Side-chain edits to a nanobody directed at a Knoellia RimI-like acetylase

The site on this target, a ribosomal protein S18 acetylase RimI-like enzyme from Knoellia, poses a problem of mixed chemistry. Its largely helical surface sets nonpolar side chains among acidic and basic ones, so a binder has to cover hydrophobic patches without stranding the neighbouring charges away from water. All structures and binding outcomes here are computed, not measured.

Target sequence: MTRLATPADVDVLLDLRVLMFTSMGTPLEALSDPAWRAEARAWLAAHVDHPATRIVVVEDGGEVVAGGVAEVLAGIPAPSMPRGRLGFISNVATFEHARGRGHGRAVMTDLVGWLEGDGDADRIDLAATEDGAHIYRTMGFTDAAFPTMRRFRP

Starting nanobody (VHH) sequence: QVKLQQSGGGLVQPGGSLRLSCAASESVSNVLSMGWYRQAPGNQRELVATIISGGGTDYADSVKGRFTISRDNAKNTVYLQMNNLEPGDTAVYYCNLRVLKSPFDLERYWGQGTQVTVSS

Structure prediction before any mutation:
Amino acid sequence: MTRLATPADVDVLLDLRVLMFTSMGTPLEALSDPAWRAEARAWLAAHVDHPATRIVVVEDGGEVVAGGVAEVLAGIPAPSMPRGRLGFISNVATFEHARGRGHGRAVMTDLVGWLEGDGDADRIDLAATEDGAHIYRTMGFTDAAFPTMRRFRP
Amino acid sequence: QVKLQQSGGGLVQPGGSLRLSCAASESVSNVLSMGWYRQAPGNQRELVATIISGGGTDYADSVKGRFTISRDNAKNTVYLQMNNLEPGDTAVYYCNLRVLKSPFDLERYWGQGTQVTVSS
């Protein structure tokens, strides 16, 4: 059902990333900025076969309709992450016409399996929309104890 | 139901010029971007040029200074002016339109493809 992304999938993965942000409320003007899009495209191209990432897509009817990204990031060891190996899942989205067919769960199952296997992560984090949180809870995710805080550069 | 109709390809000698056109079947709101892609036999499809809502443009390194993307909103049409063409520009060119139909629905539309052949 899922397959590893290739360089040919970078463009559609960027579309899925845009879709993720719009679904979270990011306005069109911010998403239309070519500078961030160029950086994101370059990052995806550099990481399709990177050993610390896993990027997967789902094809339906000969086209990519869903995908997601997992990373293993280095952090300071902690009781919940004793080797400092943080798994992070992002870029999980499905195009509207293909929703309701289990593709998001298929992507999450693949990425979690990789992070717990070859990725060898201590803990897996993600940021969830309200809609996604119900599915992720069925997969063993729980709310973080403390909210994320952000400081933006002027 | 937006349809993209392309025109303007063909055979041209090295150093020549072509202008590709891509017309949308209707006026479209909430356009994220319009662009041109190309695919040569045996290669993956690659981005050539993008024009973003608000007018910003971006180009593949291989075509910078030679190709210009532009848009005529009154005609719902995007253009690619290709100058100083090289044999390496030989490909099928596809126009593309990305539309945010709702915060949860990003749609992508593709033109039918136009062959460009640069040969002596």
């Amino acid at each position: 059902m899922t397959r590893l992304a290739t360089p040919a999938d970078v463009d559609v993965l960027l579309d899925l990333r845009v879709l993720m942000f719009t679904s979270m409320g990011t306005p069109l003007e911010a998403l239309s900025d070519p500078a961030w899009r160029a950086e994101a495209r370059a990052w995806l191209a550099a990481h399709v076969d990177h050993p610390a990432t896993r990027i997967v897509v789902v094809e339906d009817g000969g086209e990519v309709v869903a995908g997601g990204v997992a990373e293993v990031l280095a952090g300071i060891p902690a009781p919940s992450m004793p080797r400092g190996r943080l798994g992070f899942i992002s870029n999980v989205a499905t195009f509207e016409h293909a929703r309701g067919r289990g593709h998001g769960r298929a992507v999450m199952t693949d990425l979690v399996g990789w992070l717990e296997g070859d990725g060898d992560a201590d803990r897996i984090d993600l940021a969830a929309t309200e809609d996604g949180a119900h599915i992720y809870r069925t997969m063993g995710f729980t709310d973080a104890a403390f909210p994320t805080m952000r400081r933006f550069r002027p | 139901q937006v349809k993209l109709q392309q025109s303007g390809g063909g055979l041209v000698q090295p150093g020549g010029s072509l202008r590709l056109s891509c017309a949308a079947s209707e006026s479209v709101s909430n356009v994220l971007s319009m662009g041109w892609y190309r695919q040569a036999p045996g290669n993956q499809r690659e981005l050539v040029a993008t024009i973003i809502s608000g007018g910003g443009t971006d180009y593949a390194d291989s075509v910078k200074g030679r190709f210009t993307i532009s848009r005529d909103n009154a005609k719902n049409t995007v253009y690619l002016q290709m100058n100083n063409l090289e044999p390496g520009d030989t490909a099928v060119y596809y126009c593309n339109l990305r539309v945010l139909k709702s915060p949860f629905d990003l749609e992508r539309y593709w033109g039918q493809g136009t062959q460009v052949t640069v040969s002596s």

Numbering is sequential along each chain and follows no antibody scheme. Initially, the binder's CDR3 loop pairs Arg98 with target Asp11 and Asp15, and Arg108 with target Asp15, while CDR1 and CDR2 meet the surface around target Ser32. Each variant is made from and compared with the baseline, the best design up to that point.

(1) The edit p.Ile52Leu replaces a CDR2 isoleucine that rests against target Ser32. It is expected to leave the complex about as strong as before, and the baseline stands. Leucine also reaches target Pro34 and Arg37, and binder Ser53 gains a hydrogen bond to target Ser32 as binder Leu32 loses contact there. These shifts bring no clear net benefit.

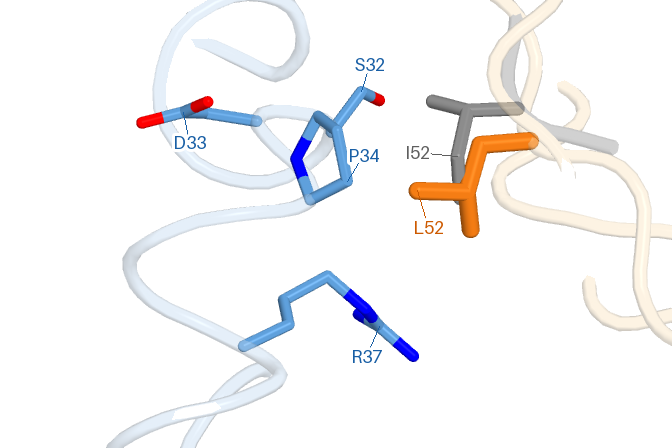
The p.Ile52Leu edit, with the old side chain in gray, the new in orange, and target Ser32, Asp33, Pro34 and Arg37 in blue. Dashes in these pictures mark polar contacts in a single prediction; the description keeps to bonds found in a majority of the models.

(2) In CDR2, p.Asp58Glu lengthens an acidic side chain that only grazes target Ala38. Given this edit, the model expects improved binding, and the variant becomes the baseline. Glu58 forms a salt bridge with target Arg41, probably because the extra methylene brings its carboxylate within reach. Binder Arg98 also no longer sits close to the like charge of target Arg37.

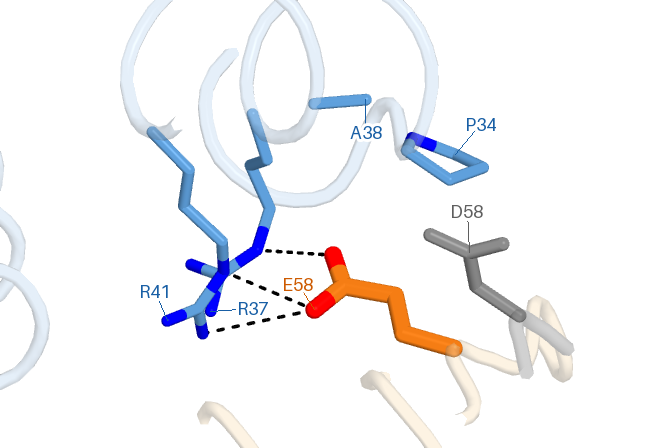
The p.Asp58Glu edit with target Pro34, Arg37, Ala38 and Arg41.

(3) The edit p.Leu106Ser replaces a CDR3 leucine lying against target Leu19. This variant is predicted to be a far weaker binder than the baseline and is dropped. It cannot be placed reliably on the target, so its contacts are unknown. A small polar serine plausibly leaves uncovered the nonpolar surface that leucine buries.

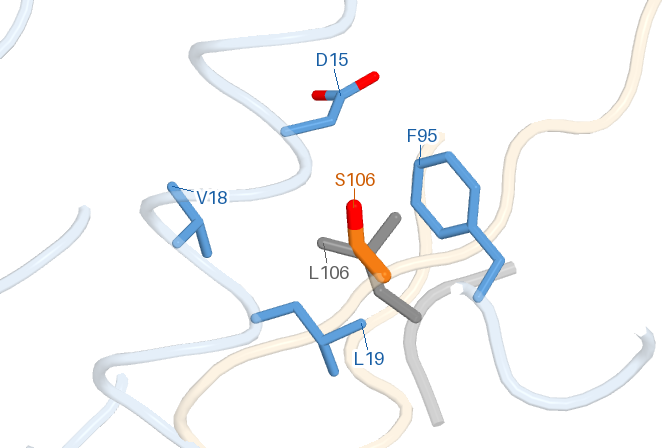
The p.Leu106Ser variant laid onto the earlier design's pose, with target Asp15, Val18, Leu19 and Phe95.

(4) The edit p.Ile52Leu recurs, now with Glu58 present and Ile52 touching target Ser32, Pro34 and Arg37. Predicted engagement of the target strengthens, and Leu52 joins the baseline. Leucine touches the same three residues, so the contacts do not explain the gain. The contrast with variant 1 suggests that the value of its shape depends on the residue at binder position 58.

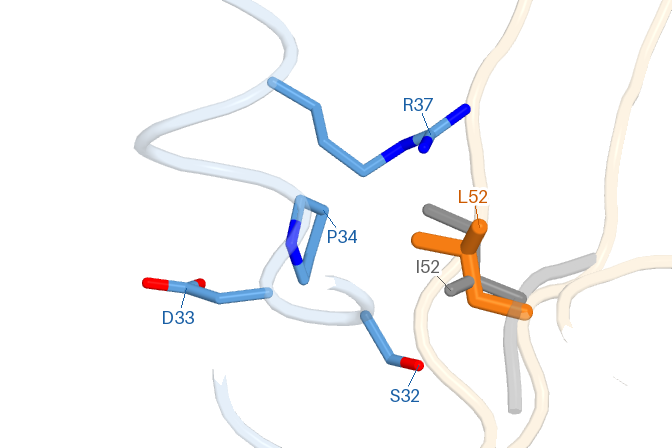
The p.Ile52Leu edit with target Ser32, Asp33, Pro34 and Arg37.

(5) In CDR3, p.Leu100Ile moves the branch point of a side chain that contacts target Thr22 and Leu28. The edit is predicted to be roughly neutral for binding and is not retained. Ile100 keeps only Thr22, while binder Leu32 and Leu106 both gain target Val18, which may offset the loss.

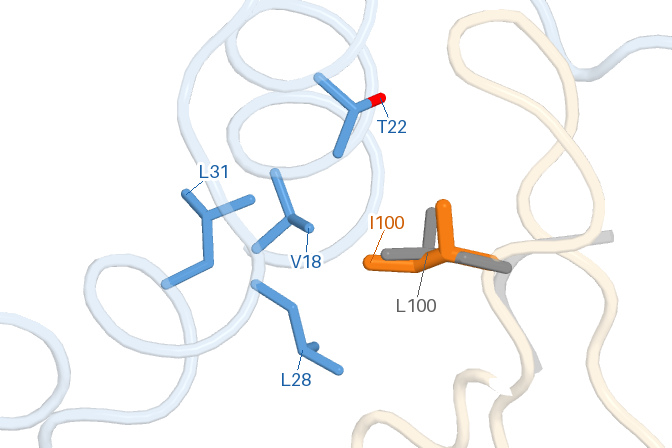
The p.Leu100Ile edit with target Val18, Thr22, Leu28 and Leu31.

(6) This variant combines p.Leu52Val, p.Thr57Val and p.Asp105Arg. In CDR2, Leu52 contacts target Ser32, Pro34 and Arg37, and Thr57 skims Pro34; in CDR3, Asp105 lies against the like-charged target Glu96. According to the structural model, the combination greatly decreases binding, and it is discarded. Val52 no longer reaches Arg37, and binder Glu58 loses a salt bridge that it makes to that arginine in the baseline. Val57 still skims Pro34, and Arg105 touches Glu96 without forming a salt bridge. The losses at Arg37 are a plausible cause, but no single edit can be blamed.

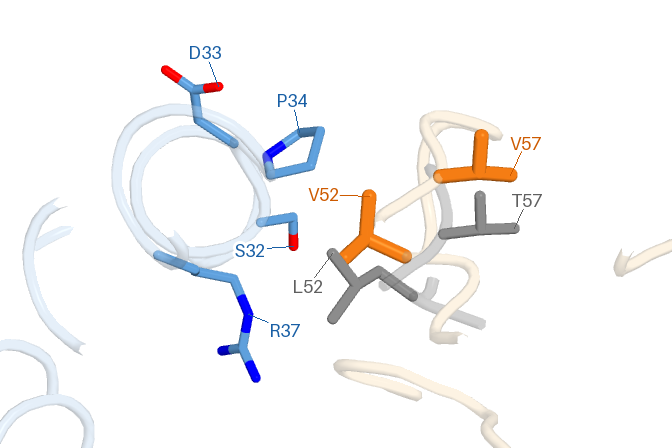
The p.Leu52Val and p.Thr57Val edits with target Ser32, Asp33, Pro34 and Arg37.

(7) In CDR1, p.Leu32Phe enlarges a side chain that sits against target Leu28 and Leu31. The strength of the complex is expected to stay about the same, and the baseline keeps leucine. The ring retains both contacts and adds target Val18 and Arg37, suggesting room for bulk but little reward for it.

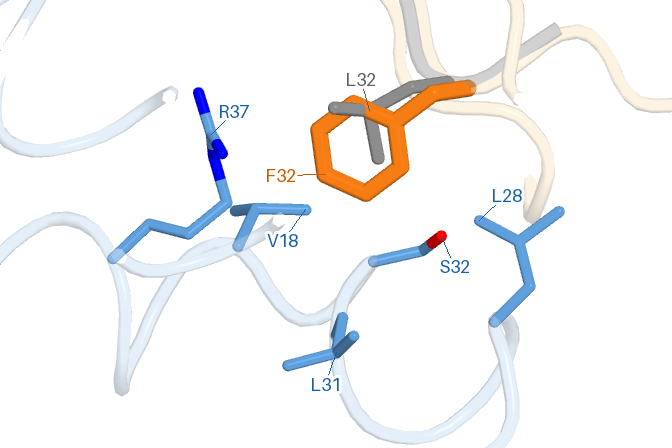
The p.Leu32Phe edit with target Val18, Leu28, Leu31, Ser32 and Arg37.

(8) The edit p.Met34Arg puts a charge at a CDR1 position with no consistent target contact. Given this edit, the model expects essentially unaltered binding, and the baseline stands. Arginine likewise finds no steady partner on the target, which probably accounts for the indifference.

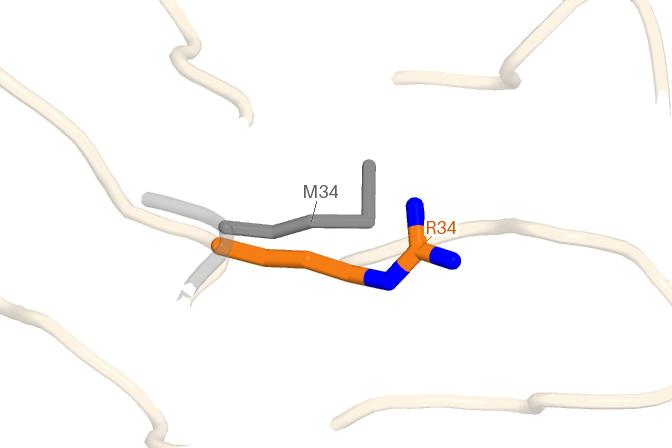
The p.Met34Arg edit, with no target residue close enough to be drawn.

(9) The edit p.Leu32Pro replaces the CDR1 leucine that meets target Leu28 and Leu31. This variant is predicted to be a weaker binder than the baseline and is dropped. Proline keeps only Leu28, and binder Glu58 loses its bridge to target Arg37, although CDR3 gains some packing. Since phenylalanine is tolerated here, proline's short reach or constrained backbone may be responsible.

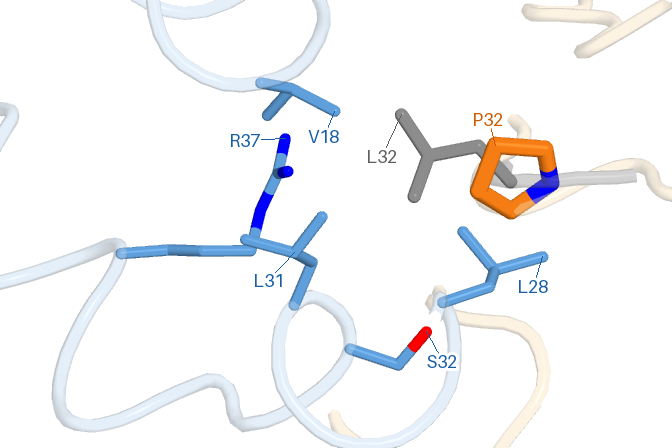
The p.Leu32Pro edit with target Val18, Leu28, Leu31, Ser32 and Arg37.

(10) In CDR3, p.Phe104Ser replaces a residue that leans on target Ser23 and hydrogen-bonds through its backbone to target Arg99. Modelled engagement of the target persists largely unchanged, and the baseline stands. Serine loses the Ser23 contact but keeps the backbone bond, so the ring appears dispensable.

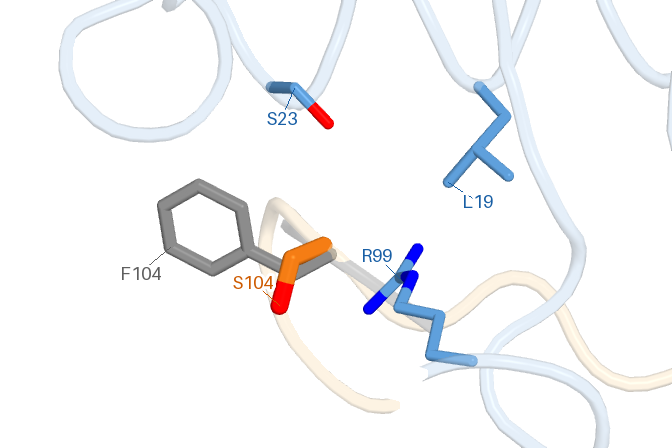
The p.Phe104Ser edit with target Leu19, Ser23 and Arg99.

(11) The edit p.Glu58His removes the CDR2 carboxylate that bridges target Arg37 and Arg41. Applied to this binder, it is predicted to be highly detrimental to binding and is not retained. Histidine touches Arg41 but forms neither salt bridge, and binder Leu52 loses target Ser32. A mostly neutral ring presumably cannot replace a negative charge beside two arginines.

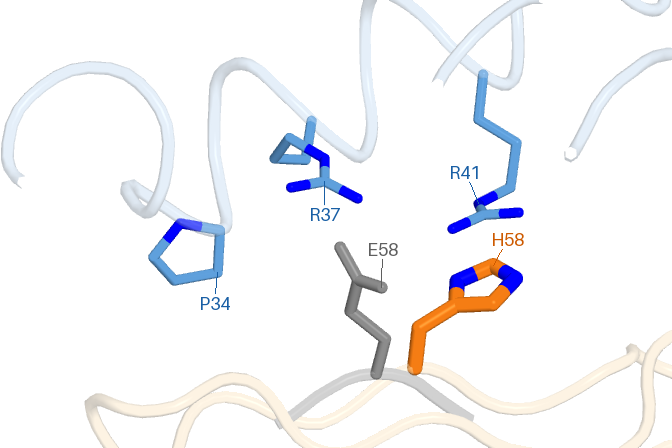
The p.Glu58His edit with target Pro34, Arg37 and Arg41.

(12) The edit p.Glu58Trp exchanges the same glutamate, paired with target Arg37 and Arg41, for a large aromatic residue. According to the structural model, binding decreases sharply, and Glu58 stays. No dependable arrangement of the complex emerges. Loss of charge would fit both this result and that for histidine, with bulk a possible further cost.

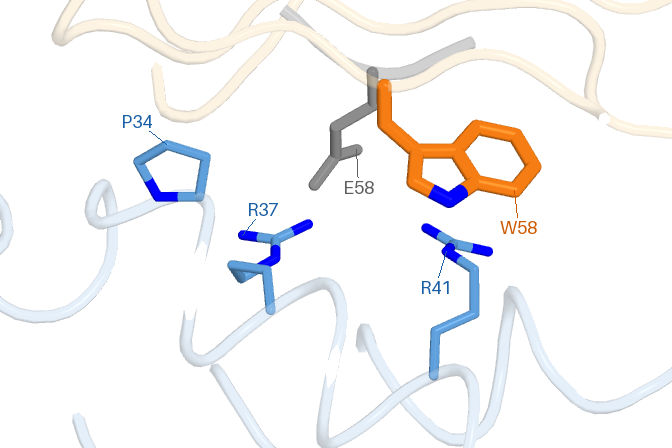
The p.Glu58Trp edit with target Pro34, Arg37 and Arg41.

(13) This variant combines p.Arg98Lys, p.Leu100Ile and p.Phe104Ser in CDR3. Arg98 bridges target Asp11 and Asp15, Leu100 contacts target Thr22 and Leu28, and Phe104 meets target Ser23 and Arg99. Together the edits are expected to strengthen the complex, and all three enter the baseline. Lys98 keeps both salt bridges, Ile100 keeps Thr22, and Ser104 keeps the backbone bond to Arg99. Binder Leu106 trades target Asp15 for Val18, a better chemical match, but it also does so in the neutral variant 5, so the contacts leave the gain unexplained. Because lysine is untested alone, its effect cannot be separated from that of the combination.

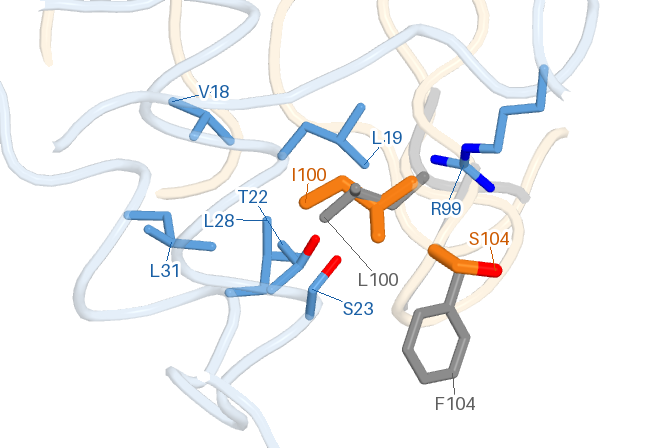
The p.Phe104Ser and p.Leu100Ile edits with target residues including Thr22, Ser23, Leu28 and Arg99.

(14) In CDR1, p.Val31Leu extends a side chain that only brushes target Leu28. Given this edit, the model expects much the same binding, and valine stays. The leucine's contact is just as marginal, consistent with a position at the rim of the interface.

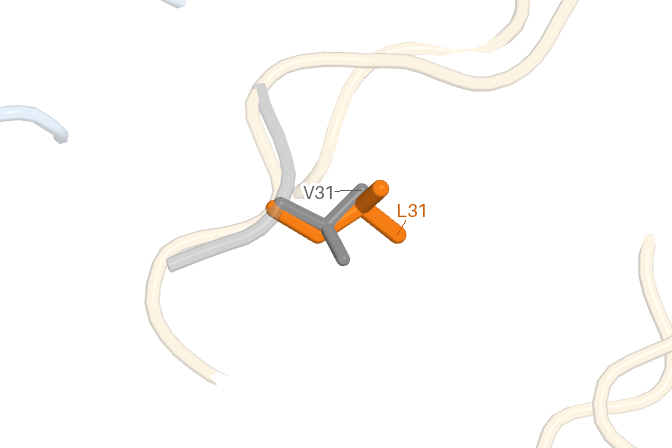
The p.Val31Leu edit, with no target residue close enough to be drawn.

(15) The edit p.Asn30Met replaces a polar CDR1 residue in glancing contact with target Leu28. The variant is predicted to bind about as well as the baseline and is not adopted. Methionine settles against Leu28, and binder Arg108 gains a hydrogen bond to the backbone of target Val64, while binder Glu58 loses packing against target Arg37. These small changes may cancel.

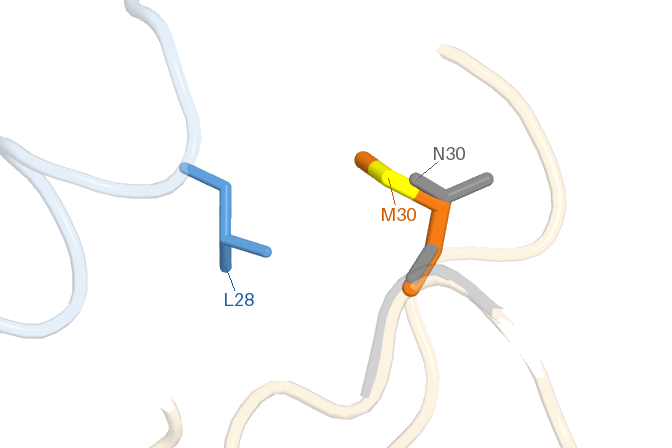
The p.Asn30Met edit with target Leu28.

(16) In CDR3, p.Ser104Asp adds a negative charge to a residue whose backbone hydrogen-bonds to target Arg99. Computed engagement of the target remains about the same, and serine stays. Aspartate keeps that bond but forms no salt bridge, again suggesting that this position works through its backbone.

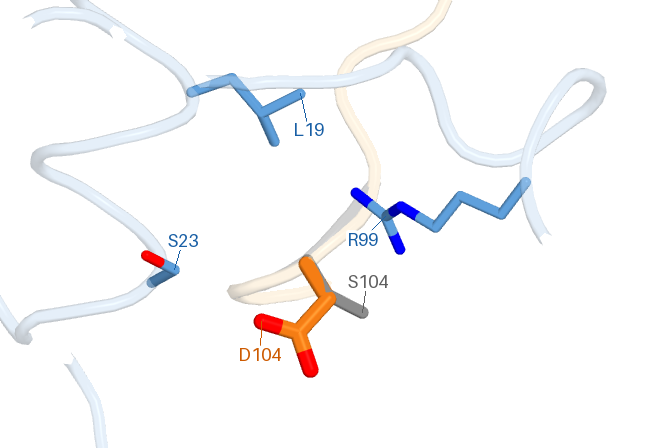
The p.Ser104Asp edit with target Leu19, Ser23 and Arg99.

The best design overall is variant 13, which carries p.Ile52Leu, p.Asp58Glu, p.Arg98Lys, p.Leu100Ile and p.Phe104Ser. It is predicted to bind far better than the starting nanobody, and its interface is modelled with confidence.

Final sequence: QVKLQQSGGGLVQPGGSLRLSCAASESVSNVLSMGWYRQAPGNQRELVATILSGGGTEYADSVKGRFTISRDNAKNTVYLQMNNLEPGDTAVYYCNLKVIKSPSDLERYWGQGTQVTVSS

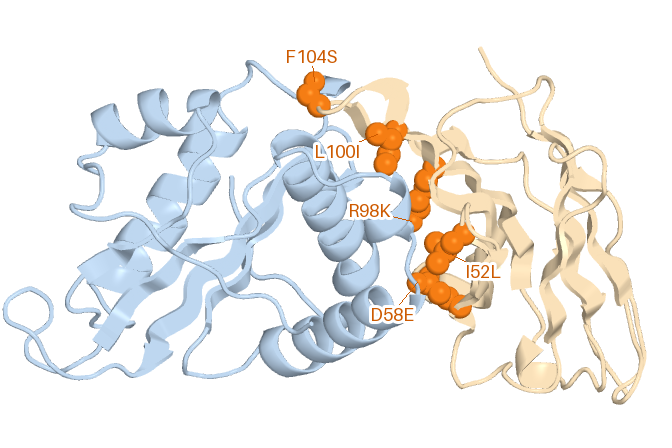
The whole final complex, with the target in pale blue, the binder in pale orange, and side chains that differ from the start as orange spheres.

For this target, the predictions favor two complementary charge anchors supported by nonpolar packing. Binder position 58 is best served by glutamate, which has the charge and reach for target Arg37 and Arg41, while a basic residue at 98, lysine in the best design, pairs with target Asp11 and Asp15. Leucine is favored at 106, over target Val18 and Leu19, and at 52, against target Ser32, Pro34 and Arg37, once Glu58 is present. Position 32 suits a sizeable hydrophobic residue, leucine or phenylalanine, and position 100 accepts leucine or isoleucine. Hydrogen bonds from binder Tyr37 to target Asp11, and from the binder's Pro103 backbone to target Thr22 and Ser23, complete much of the interface, though neither residue is tested.

The predictions count against histidine or tryptophan at binder position 58, serine at 106, proline at 32, and the combination of Val52, Val57 and Arg105. The single edits tried at binder positions 30, 31, 34 and 104 make little predicted difference, and added contacts alone do not reliably improve modelled binding.